# Side-chain replacements in an antibody against a DUF4198 protein

The target was a DUF4198 domain-containing protein from Halobacteria, and the sequence used may be just one domain of it. The binding site lay across several strands and their adjoining loops, mixing charged side chains with hydrophobic ones.

Target sequence: MLTTHIKVDRQLVLETDRDDATVGDTVTVRVRDDWNRPVEGATIRTERGEHRTDESGRCRLTFREPGFWTLVAVKPSTDRVAYEPGRLLLRVASGSSSPRVVR

The binder was an antibody Fv, numbered here sequentially along each chain rather than by an antibody convention.

Starting heavy and light chains: VH: QVQLQQSGPGLVKPSGTLSLTCAVSGASITSSALWSWVRQSPGRGLEWIGGIFGGGDTFYSPSLKSRVTMSVDQPKNQFSLHLTSVTAADTAVYYCARWDPNGDYWGQGTLVTVSS VL: DIQLTQSPSSLSVSVGDRVTITCRASQAIGLFLAWYQQKPGKAPKLLLYAADILQSGVPSRFSGSGSGTDFTLTISSLQPEDFATYYCQHDSRWTFFGGGTKVEIK

Modelled complex:
């Protein structure tokens, strides 16, 4: 029997409720691992701040500037789980009344 | 495995148009990724030119925006760069690239010389 | 418009040395600074992103730190394969590269 020192490696994966957004839209970001389980308490970093996922692995973000935004998800490892950081690019369009694509 | 293969002429006349194509294998061009062009010259170092998402949205470097266009050819799984009104200052090695959560992918590089 | 200033522009060092390279942004960029290694005739290779996150497959002797405007790449004990040029890059909203730091054998 192997010892209990072996950690399980989990890759963090970010998903959004849309492929693109417009400045001022609220975007739901979900963090899961590579076994499709939601990850609570992950930190999502953006250039403008940090956000924490809830018990369903979700948080809501609003972007005030257009461009491609890099989102990075991290979570401190535990004794049993090593979390590998995840990264996602999100397009945020300028524009004042563009319709949203709902997915 | 994602691989990026560049093609296009290595010599362009002044005032002409620089045109390069990057063929993608191992992933769909329509995947959620930023398909980018970067160039490198001895006097300027690395310079990001711009990028295109698979749906066609483009982001261009402010310094080059007036002369650059990018496009995606979905059936061929390729993306392309066009830079107009070239001068000797545009002589550089041009790379296509893709950002990925677990790494980055680069083409082989193409030296493009702008000369009479 | 964001400018990245690297220092030094070059270093002459020996195998086993600790190497420190800095990158300063003209505006606050949060943690969104990446580091690349480039050897002659090759495309750049990503080392770190988000200031301090090591890319998969990159040796642990590479580390990064900083936030806001001031960032540092450290090589704890230089190896023969680490002689190269190193670039910083801001990689969110817009992207810009630093001017590079050449690390040469002394």

All structures and outcomes below were computed, not measured, and real binding may differ. Each mutant was built on the current lead, the best design up to that point, and compared with it.

Mutant 1. Heavy-chain F53G removed a CDR-H2 ring that lay against the target's Phe68, Leu89 and Arg91. The mutant was predicted to associate far less readily than the starting design, which remained the lead. Glycine only grazed Phe68 and Arg91, and heavy-chain Asp57 lost its salt bridge to Arg91. The ring probably filled a space that glycine left empty.

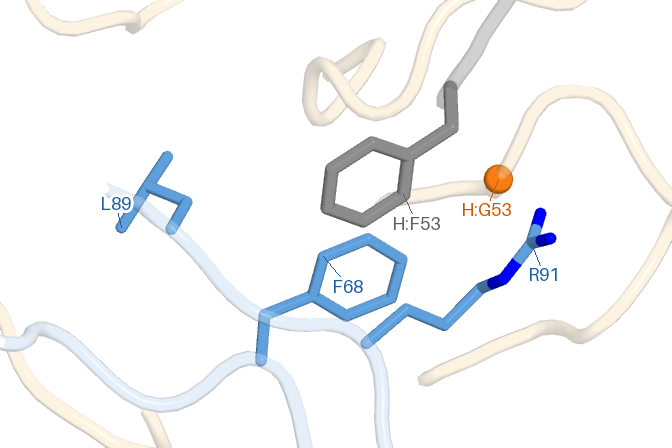
Heavy-chain F53G beside target Phe68, Leu89 and Arg91, with the old side chain gray, the new one orange and target residues blue. Dashes in these pictures mark polar contacts in a single prediction; the description keeps to bonds found in a majority of the models.

Mutant 2. Light-chain L31K replaced a CDR-L1 leucine resting on the target's Arg45. Predicted binding improved, and this became the current lead. Lysine still lay against Arg45 despite their like charges, while light-chain Asp52 gained a salt bridge to that arginine. The benefit may have come indirectly, through this new pairing.

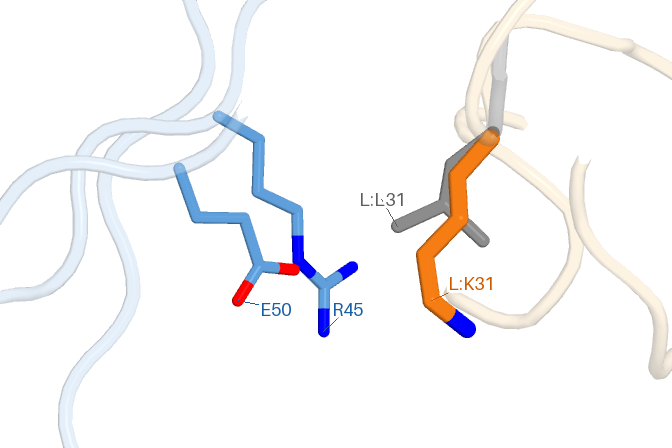
Light-chain L31K with target Arg45 and Glu50.

Mutant 3. Light-chain G30L added a side chain where glycine had only brushed the target's Glu47. When it was introduced, modelled binding was greatly weakened, and it was dropped. Leucine pressed against Glu47 and Arg48, but light-chain Phe32 lost target Val72 and the new Asp52 salt bridge disappeared. The added bulk may have nudged CDR-L1 out of a better fit.

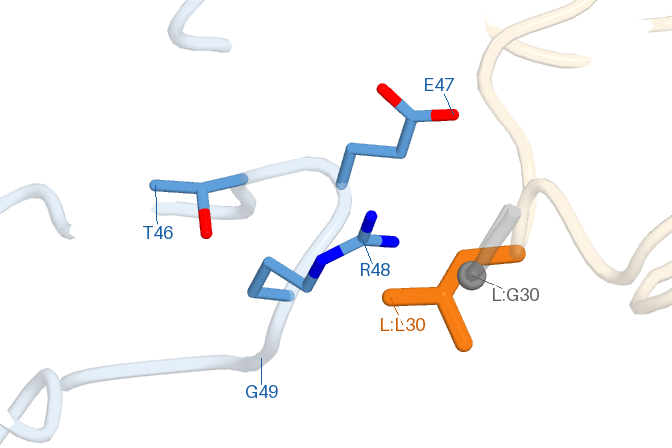
Light-chain G30L with target Thr46, Glu47, Arg48 and Gly49.

Mutant 4. Heavy-chain F53L/Y60W came with light-chain R93I. Phe53 had contacted the target's Phe68 and Arg91, Tyr60 had touched its Val101, and Arg93 had formed salt bridges with its Glu47 and Glu65. The combination was predicted to destabilize the complex severely and was set aside. No reliable binding arrangement emerged, so there were no new contacts to interpret.

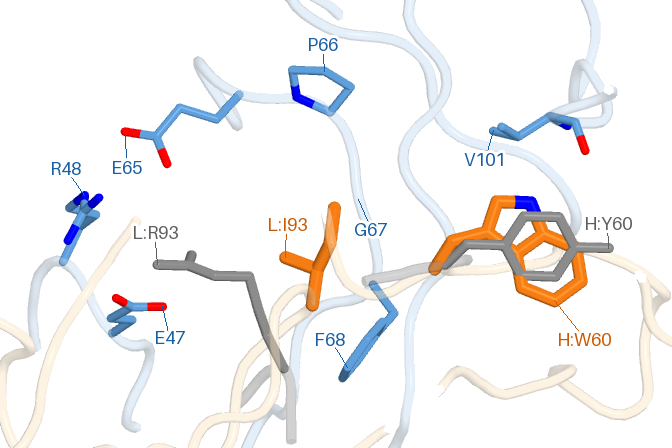
Light-chain R93I and heavy-chain Y60W laid onto the earlier design's pose, near target Glu47, Arg48, Glu65 and Val101.

Mutant 5. Heavy-chain G56E/W99D/P101W changed two residues with no steady target contact, plus Pro101, which sat against the target's Arg87. Predicted affinity decreased, and the lead stood. Trp101 reached target Thr70 as well as Arg87, but Glu56 and Asp99 merely skimmed target Arg100 and Arg87, respectively, and heavy-chain Phe59 lost target Gly67. The new acids may have given up some hydration without gaining salt bridges.

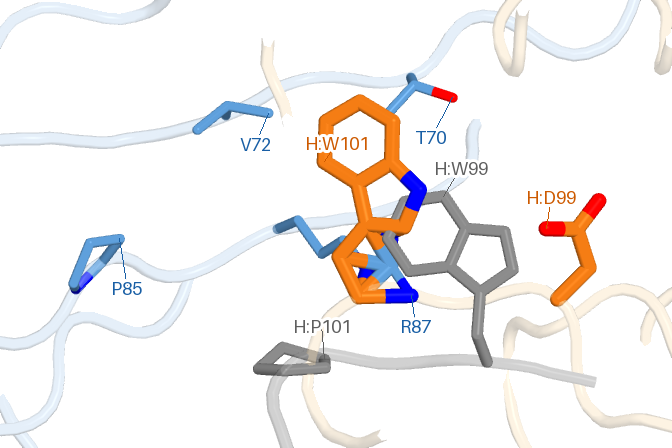
Heavy-chain P101W and W99D with target Thr70, Val72, Pro85 and Arg87.

Mutant 6. Light-chain G30N/Y49F/R93Q altered the glycine beside the target's Glu47, a framework tyrosine on its Arg87, and the arginine paired with its Glu47 and Glu65. In the model, this mutant engaged the target far less strongly than the current lead and was not kept. Asn30 hydrogen-bonded to the Thr46 backbone, Phe49 stayed on Arg87, and Gln93 hydrogen-bonded to Glu65. A neutral amide cannot form salt bridges, which may have mattered, as may filling position 30.

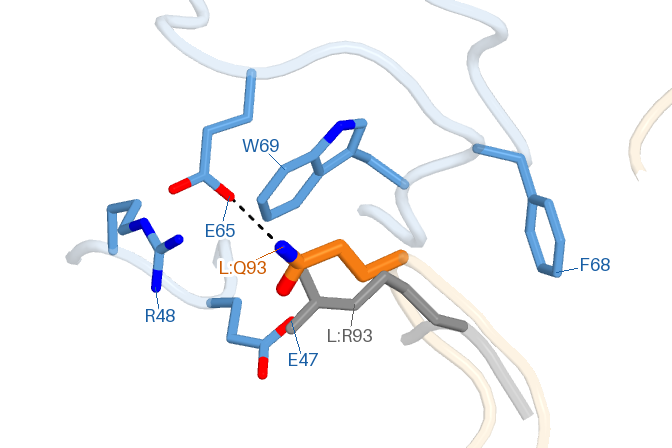
Light-chain R93Q with target Glu47, Arg48, Glu65, Phe68 and Trp69.

Mutant 7. Heavy-chain D57S/F59G was paired with light-chain R93K. Asp57 had formed a salt bridge with the target's Arg91, Phe59 had covered its Gly67 and Phe68, and Arg93 had bridged its Glu47 and Glu65. Predicted association was much poorer, leaving the lead unchanged. Ser57 touched Arg91 without the charge pairing, Gly59 hardly reached Phe68, and Lys93 kept only the Glu65 bridge. Any of these losses could have contributed.

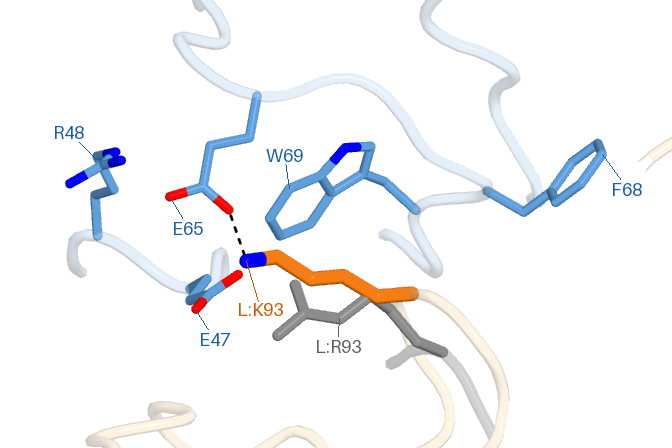
Light-chain R93K with target Glu47, Arg48, Glu65, Phe68 and Trp69.

Mutant 8. Heavy-chain F59V/D100L accompanied light-chain R93F. Phe59 had rested on the target's Gly67 and Phe68, Asp100 had made a backbone hydrogen bond to its Arg87, and Arg93 had paired with its two glutamates. Computed binding suffered badly, and the mutant was discarded. The model could not place it with confidence, leaving the cause unresolved.

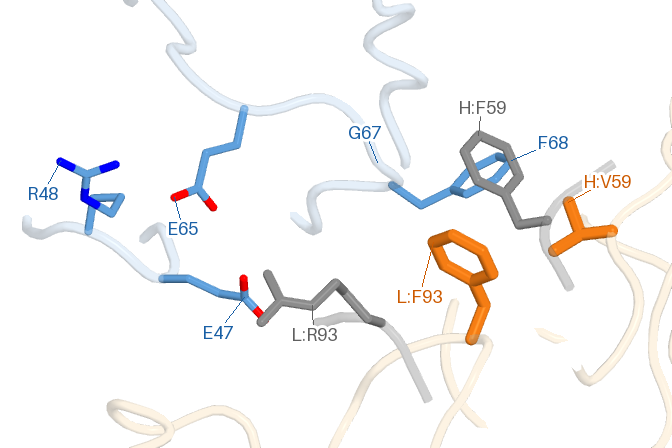
Light-chain R93F and heavy-chain F59V with target Glu47, Arg48, Glu65, Gly67 and Phe68.

Mutant 9. Heavy-chain S32K/G56Y/P101N replaced a serine grazing the target's Leu88 and Leu89, a glycine with no steady contact, and the proline on its Arg87. With these introduced, predicted binding improved, giving a new lead. Lys32 formed a salt bridge with target Asp19, and Tyr56 hydrogen-bonded to Asp20 and Arg91. Asn101 lay along Arg87 and Leu88, hydrogen-bonding to Arg87 through backbone and to the main chain of Leu89. These well-matched polar contacts plausibly helped, though their shares could not be separated.

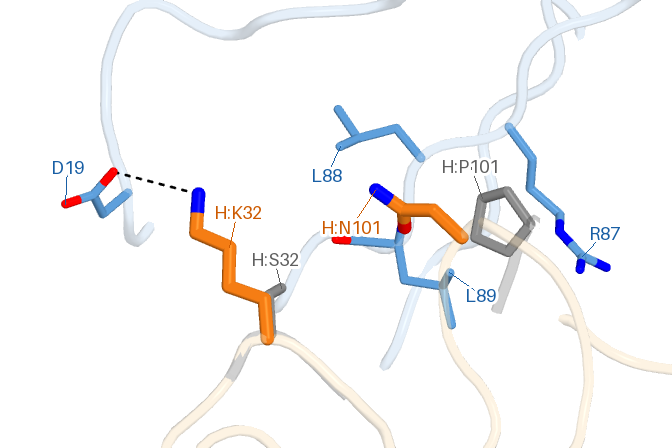
Heavy-chain P101N and S32K with target Asp19, Arg87, Leu88 and Leu89, the old binder laid onto the new pose.

Mutant 10. Heavy-chain T58A joined light-chain F32M/W94Y. Only Phe32 had steady target contacts, with Arg45, Thr46, Glu47, Thr70 and Val72. The set was predicted to stabilize the complex and was carried forward. Met32 touched the same residues, while Ala58 and Tyr94 stayed clear of the target. Heavy-chain Tyr56 settled against target Asp20, and Asp57 eased away from Arg91. Flexible methionine may have fitted more comfortably, but the contacts did not clearly explain the gain.

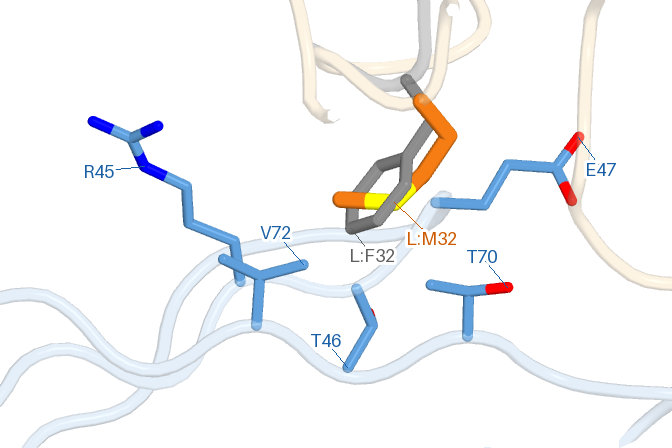
Light-chain F32M with target Arg45, Thr46, Glu47, Thr70 and Val72.

Mutant 11. Light-chain I53P replaced a CDR-L2 isoleucine lying on the target's Pro85. Predicted affinity was roughly maintained, and the lead kept isoleucine. Proline preserved the contact, suggesting that either nonpolar side chain could serve. Elsewhere, light-chain Ala50 gained a backbone hydrogen bond to target Arg45, while Arg93 lost its bridge to Glu65.

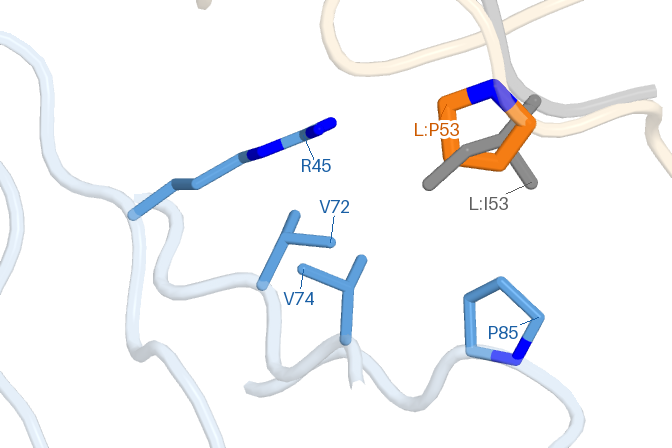
Light-chain I53P with target Arg45, Val72, Val74 and Pro85.

Mutant 12. Light-chain D91E lengthened a CDR-L3 residue whose backbone hydrogen-bonded to the target's Thr70. The mutant was expected to engage the target about as strongly as the current lead, so aspartate stayed. Glutamate made the same bond, and a main-chain interaction probably cared little about an extra methylene.

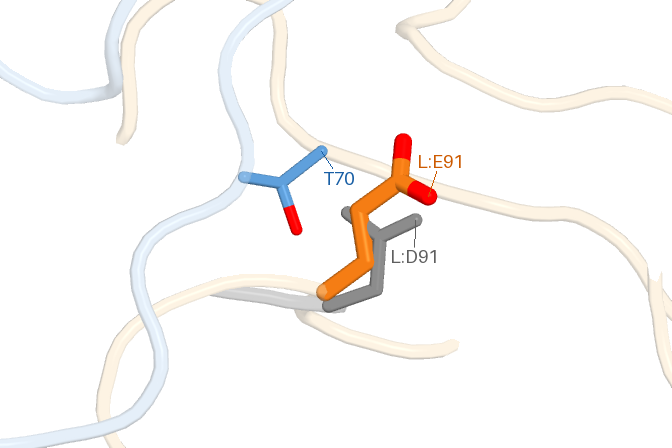
Light-chain D91E with target Thr70.

Mutant 13. Heavy-chain L34G/Y56G came with light-chain K31L. Leu34 had touched the target's Phe68, Tyr56 its Asp20 and Arg91, and Lys31 its Arg45. The mutant was predicted to associate much less readily and was not adopted. Leu31 stayed on Arg45, but neither glycine held a firm contact. CDR-H3 also shifted: Trp99 and Asp100 met target Leu89, while Asn101 lost its packing and its bond to the Leu89 backbone. Removing two large side chains may have unsettled the heavy-chain face.

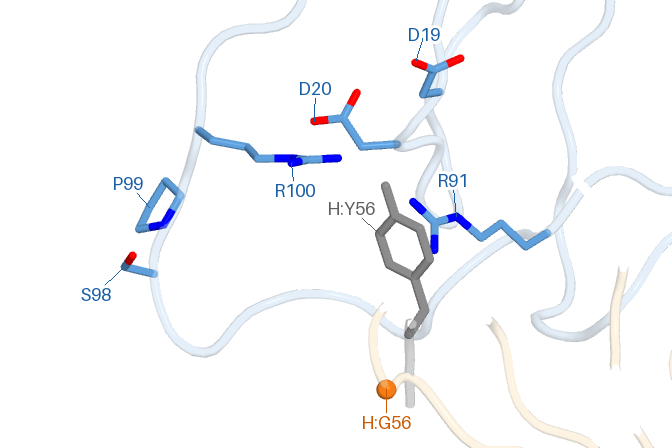
Heavy-chain Y56G near target Asp19, Asp20, Arg91 and Arg100.

Mutant 14. Light-chain Y49F removed the hydroxyl from a ring lying on the target's Val72 and Arg87. Modelled binding was essentially unaffected, and the lead retained tyrosine. Phenylalanine kept both contacts, so the hydroxyl appeared dispensable. This also made Y49F an unlikely cause of the decline in mutant 6.

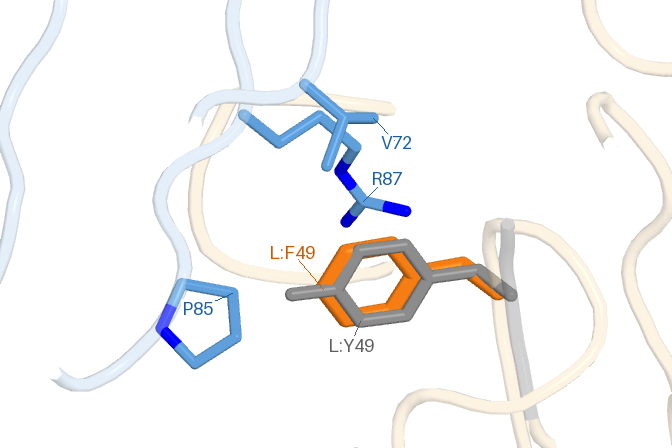
Light-chain Y49F with target Val72, Pro85 and Arg87.

Mutant 15. Heavy-chain Y56W enlarged the ring resting on the target's Asp20 and Arg91. Its introduction left predicted binding about the same, and tyrosine remained. Tryptophan scarcely touched Arg91 and heavy-chain Phe53 lost target Phe68, but Asp57 regained its salt bridge to Arg91. That exchange may have offset the losses, suggesting more than one way to hold this arginine.

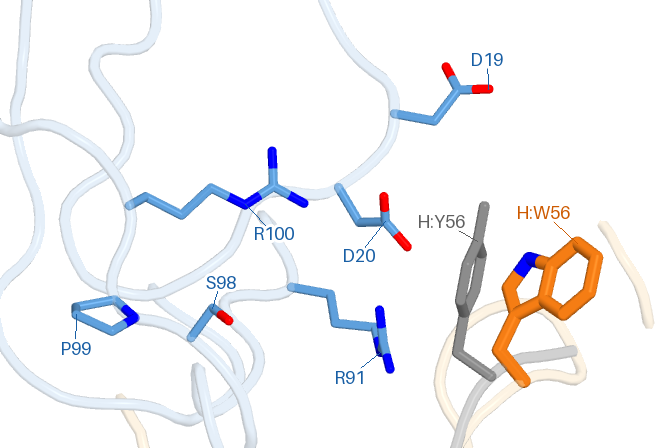
Heavy-chain Y56W near target Asp19, Asp20, Arg91 and Arg100.

Mutant 16. Heavy-chain F59L/N101L was combined with light-chain I53V. Phe59 had covered the target's Pro66, Gly67 and Arg91, Asn101 had bonded along its Arg87 to Leu89 stretch, and Ile53 had touched its Pro85. The set was predicted to destabilize the complex greatly and was dropped. Val53 kept Pro85, but Leu59 contacted only Phe68, and Leu101 only Arg87. Losing the broad ring, the amide's hydrogen bonding, or both was the likely cost.

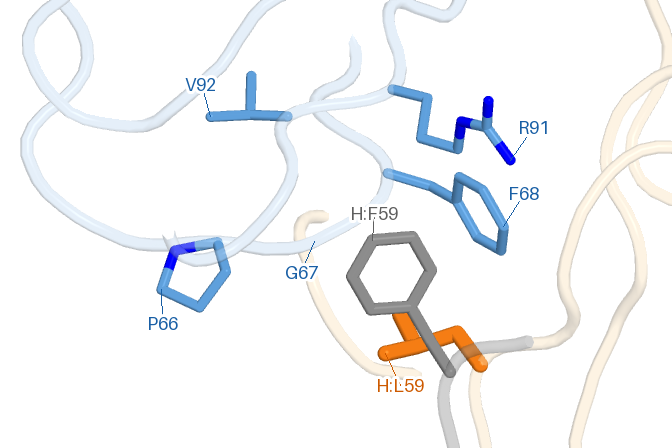
Heavy-chain F59L with target Pro66, Gly67, Phe68, Arg91 and Val92.

Mutant 17. Heavy-chain F59N/D100G accompanied light-chain S92K. Phe59 had lain on the target's Pro66, Gly67 and Arg91, Asp100 had grazed its Arg87 and Leu89, and Ser92 had touched its Glu47 and bonded to its Thr70 backbone. Predicted affinity fell sharply, and the lead stood. Asn59 reached only Phe68, Gly100 skimmed Arg87, and Lys92 traded serine's contacts for a salt bridge to Glu65. Heavy-chain Tyr56 lost its packing and light-chain His90 its bond to target Glu47, losses that apparently outweighed the new charge pairing.

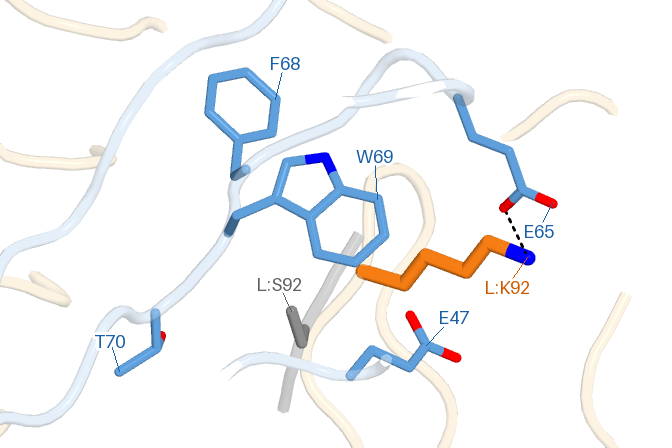
Light-chain S92K with target Glu47, Glu65, Phe68, Trp69 and Thr70.

Mutant 18. Light-chain G30S/I53K/R93Y changed the glycine by the target's Glu47, the isoleucine on its Pro85, and the arginine bridging its Glu47 and Glu65. Computed engagement was far weaker than the current lead's, and the mutant was not kept. Ser30 bonded to the Thr46 backbone, Lys53 reached Val74 but brought positive charge near Arg45, and Tyr93 lay on Pro66 and Gly67 without salt bridges. Light-chain Met32 and His90 also lost contacts. Poorer charge matching and a disturbed CDR-L1 were both plausible causes.

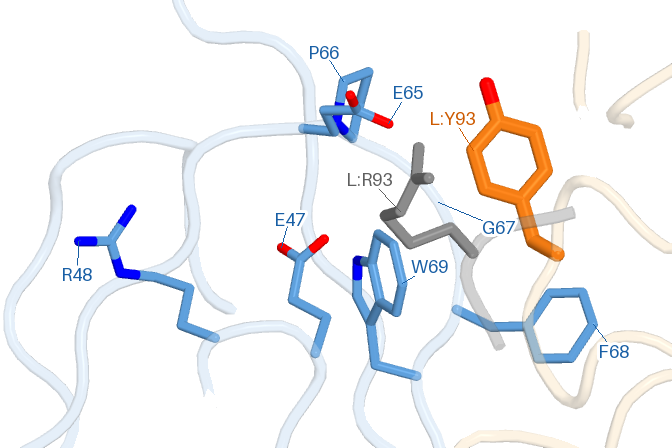
Light-chain G30S/I53K/R93Y, showing R93Y near target Glu47, Arg48, Glu65, Pro66 and Gly67.

The best design overall was mutant 10, carrying heavy-chain S32K/G56Y/T58A/P101N and light-chain L31K/F32M/W94Y. Its interface was modelled with confidence, and its predicted binding was far better than the starting design's.

Final heavy and light chains: VH: QVQLQQSGPGLVKPSGTLSLTCAVSGASITSKALWSWVRQSPGRGLEWIGGIFGGYDAFYSPSLKSRVTMSVDQPKNQFSLHLTSVTAADTAVYYCARWDNNGDYWGQGTLVTVSS VL: DIQLTQSPSSLSVSVGDRVTITCRASQAIGKMLAWYQQKPGKAPKLLLYAADILQSGVPSRFSGSGSGTDFTLTISSLQPEDFATYYCQHDSRYTFFGGGTKVEIK

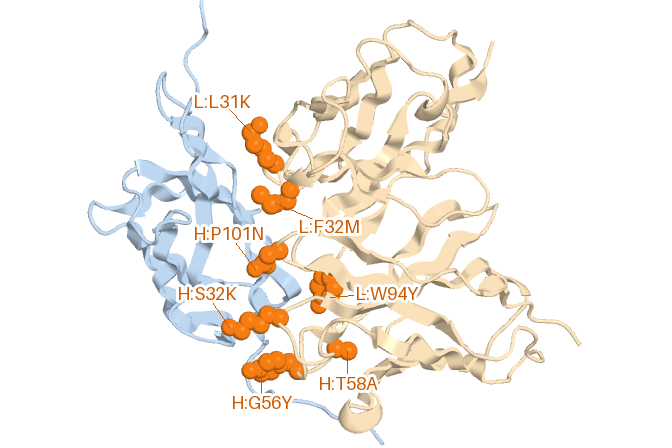
The whole final complex, with the target pale blue, the binder pale orange and side chains that differ from the start as orange spheres.

On the heavy chain, the predictions favored hydrophobic cover for the target's Pro66 to Phe68 stretch, Leu89 and Arg91, supplied by Leu34, Phe53 and Phe59. They also favored a set of polar partners, gained together: Lys32 for target Asp19, Tyr56 for Asp20 and Arg91, and Asn101 for the strand from Arg87 to Leu89. Tryptophan served about as well at position 56.

On the light chain, they favored Lys31 and Asp52 beside target Arg45, Met32 across the Thr70 and Val72 surface, Ser92 on the Thr70 backbone, and His90 and Arg93 for the acidic patch around Glu47 and Glu65. There was some freedom at positions 49 (tyrosine or phenylalanine), 53 (isoleucine or proline) and 91 (either acid).

The clearest things to avoid, each tested alone, were stripping the ring from heavy-chain Phe53 and adding bulk at light-chain Gly30. Every mutant that replaced heavy-chain Phe59 or light-chain Arg93 was also predicted to bind far worse, although always with other replacements present, so the predictions favored keeping both.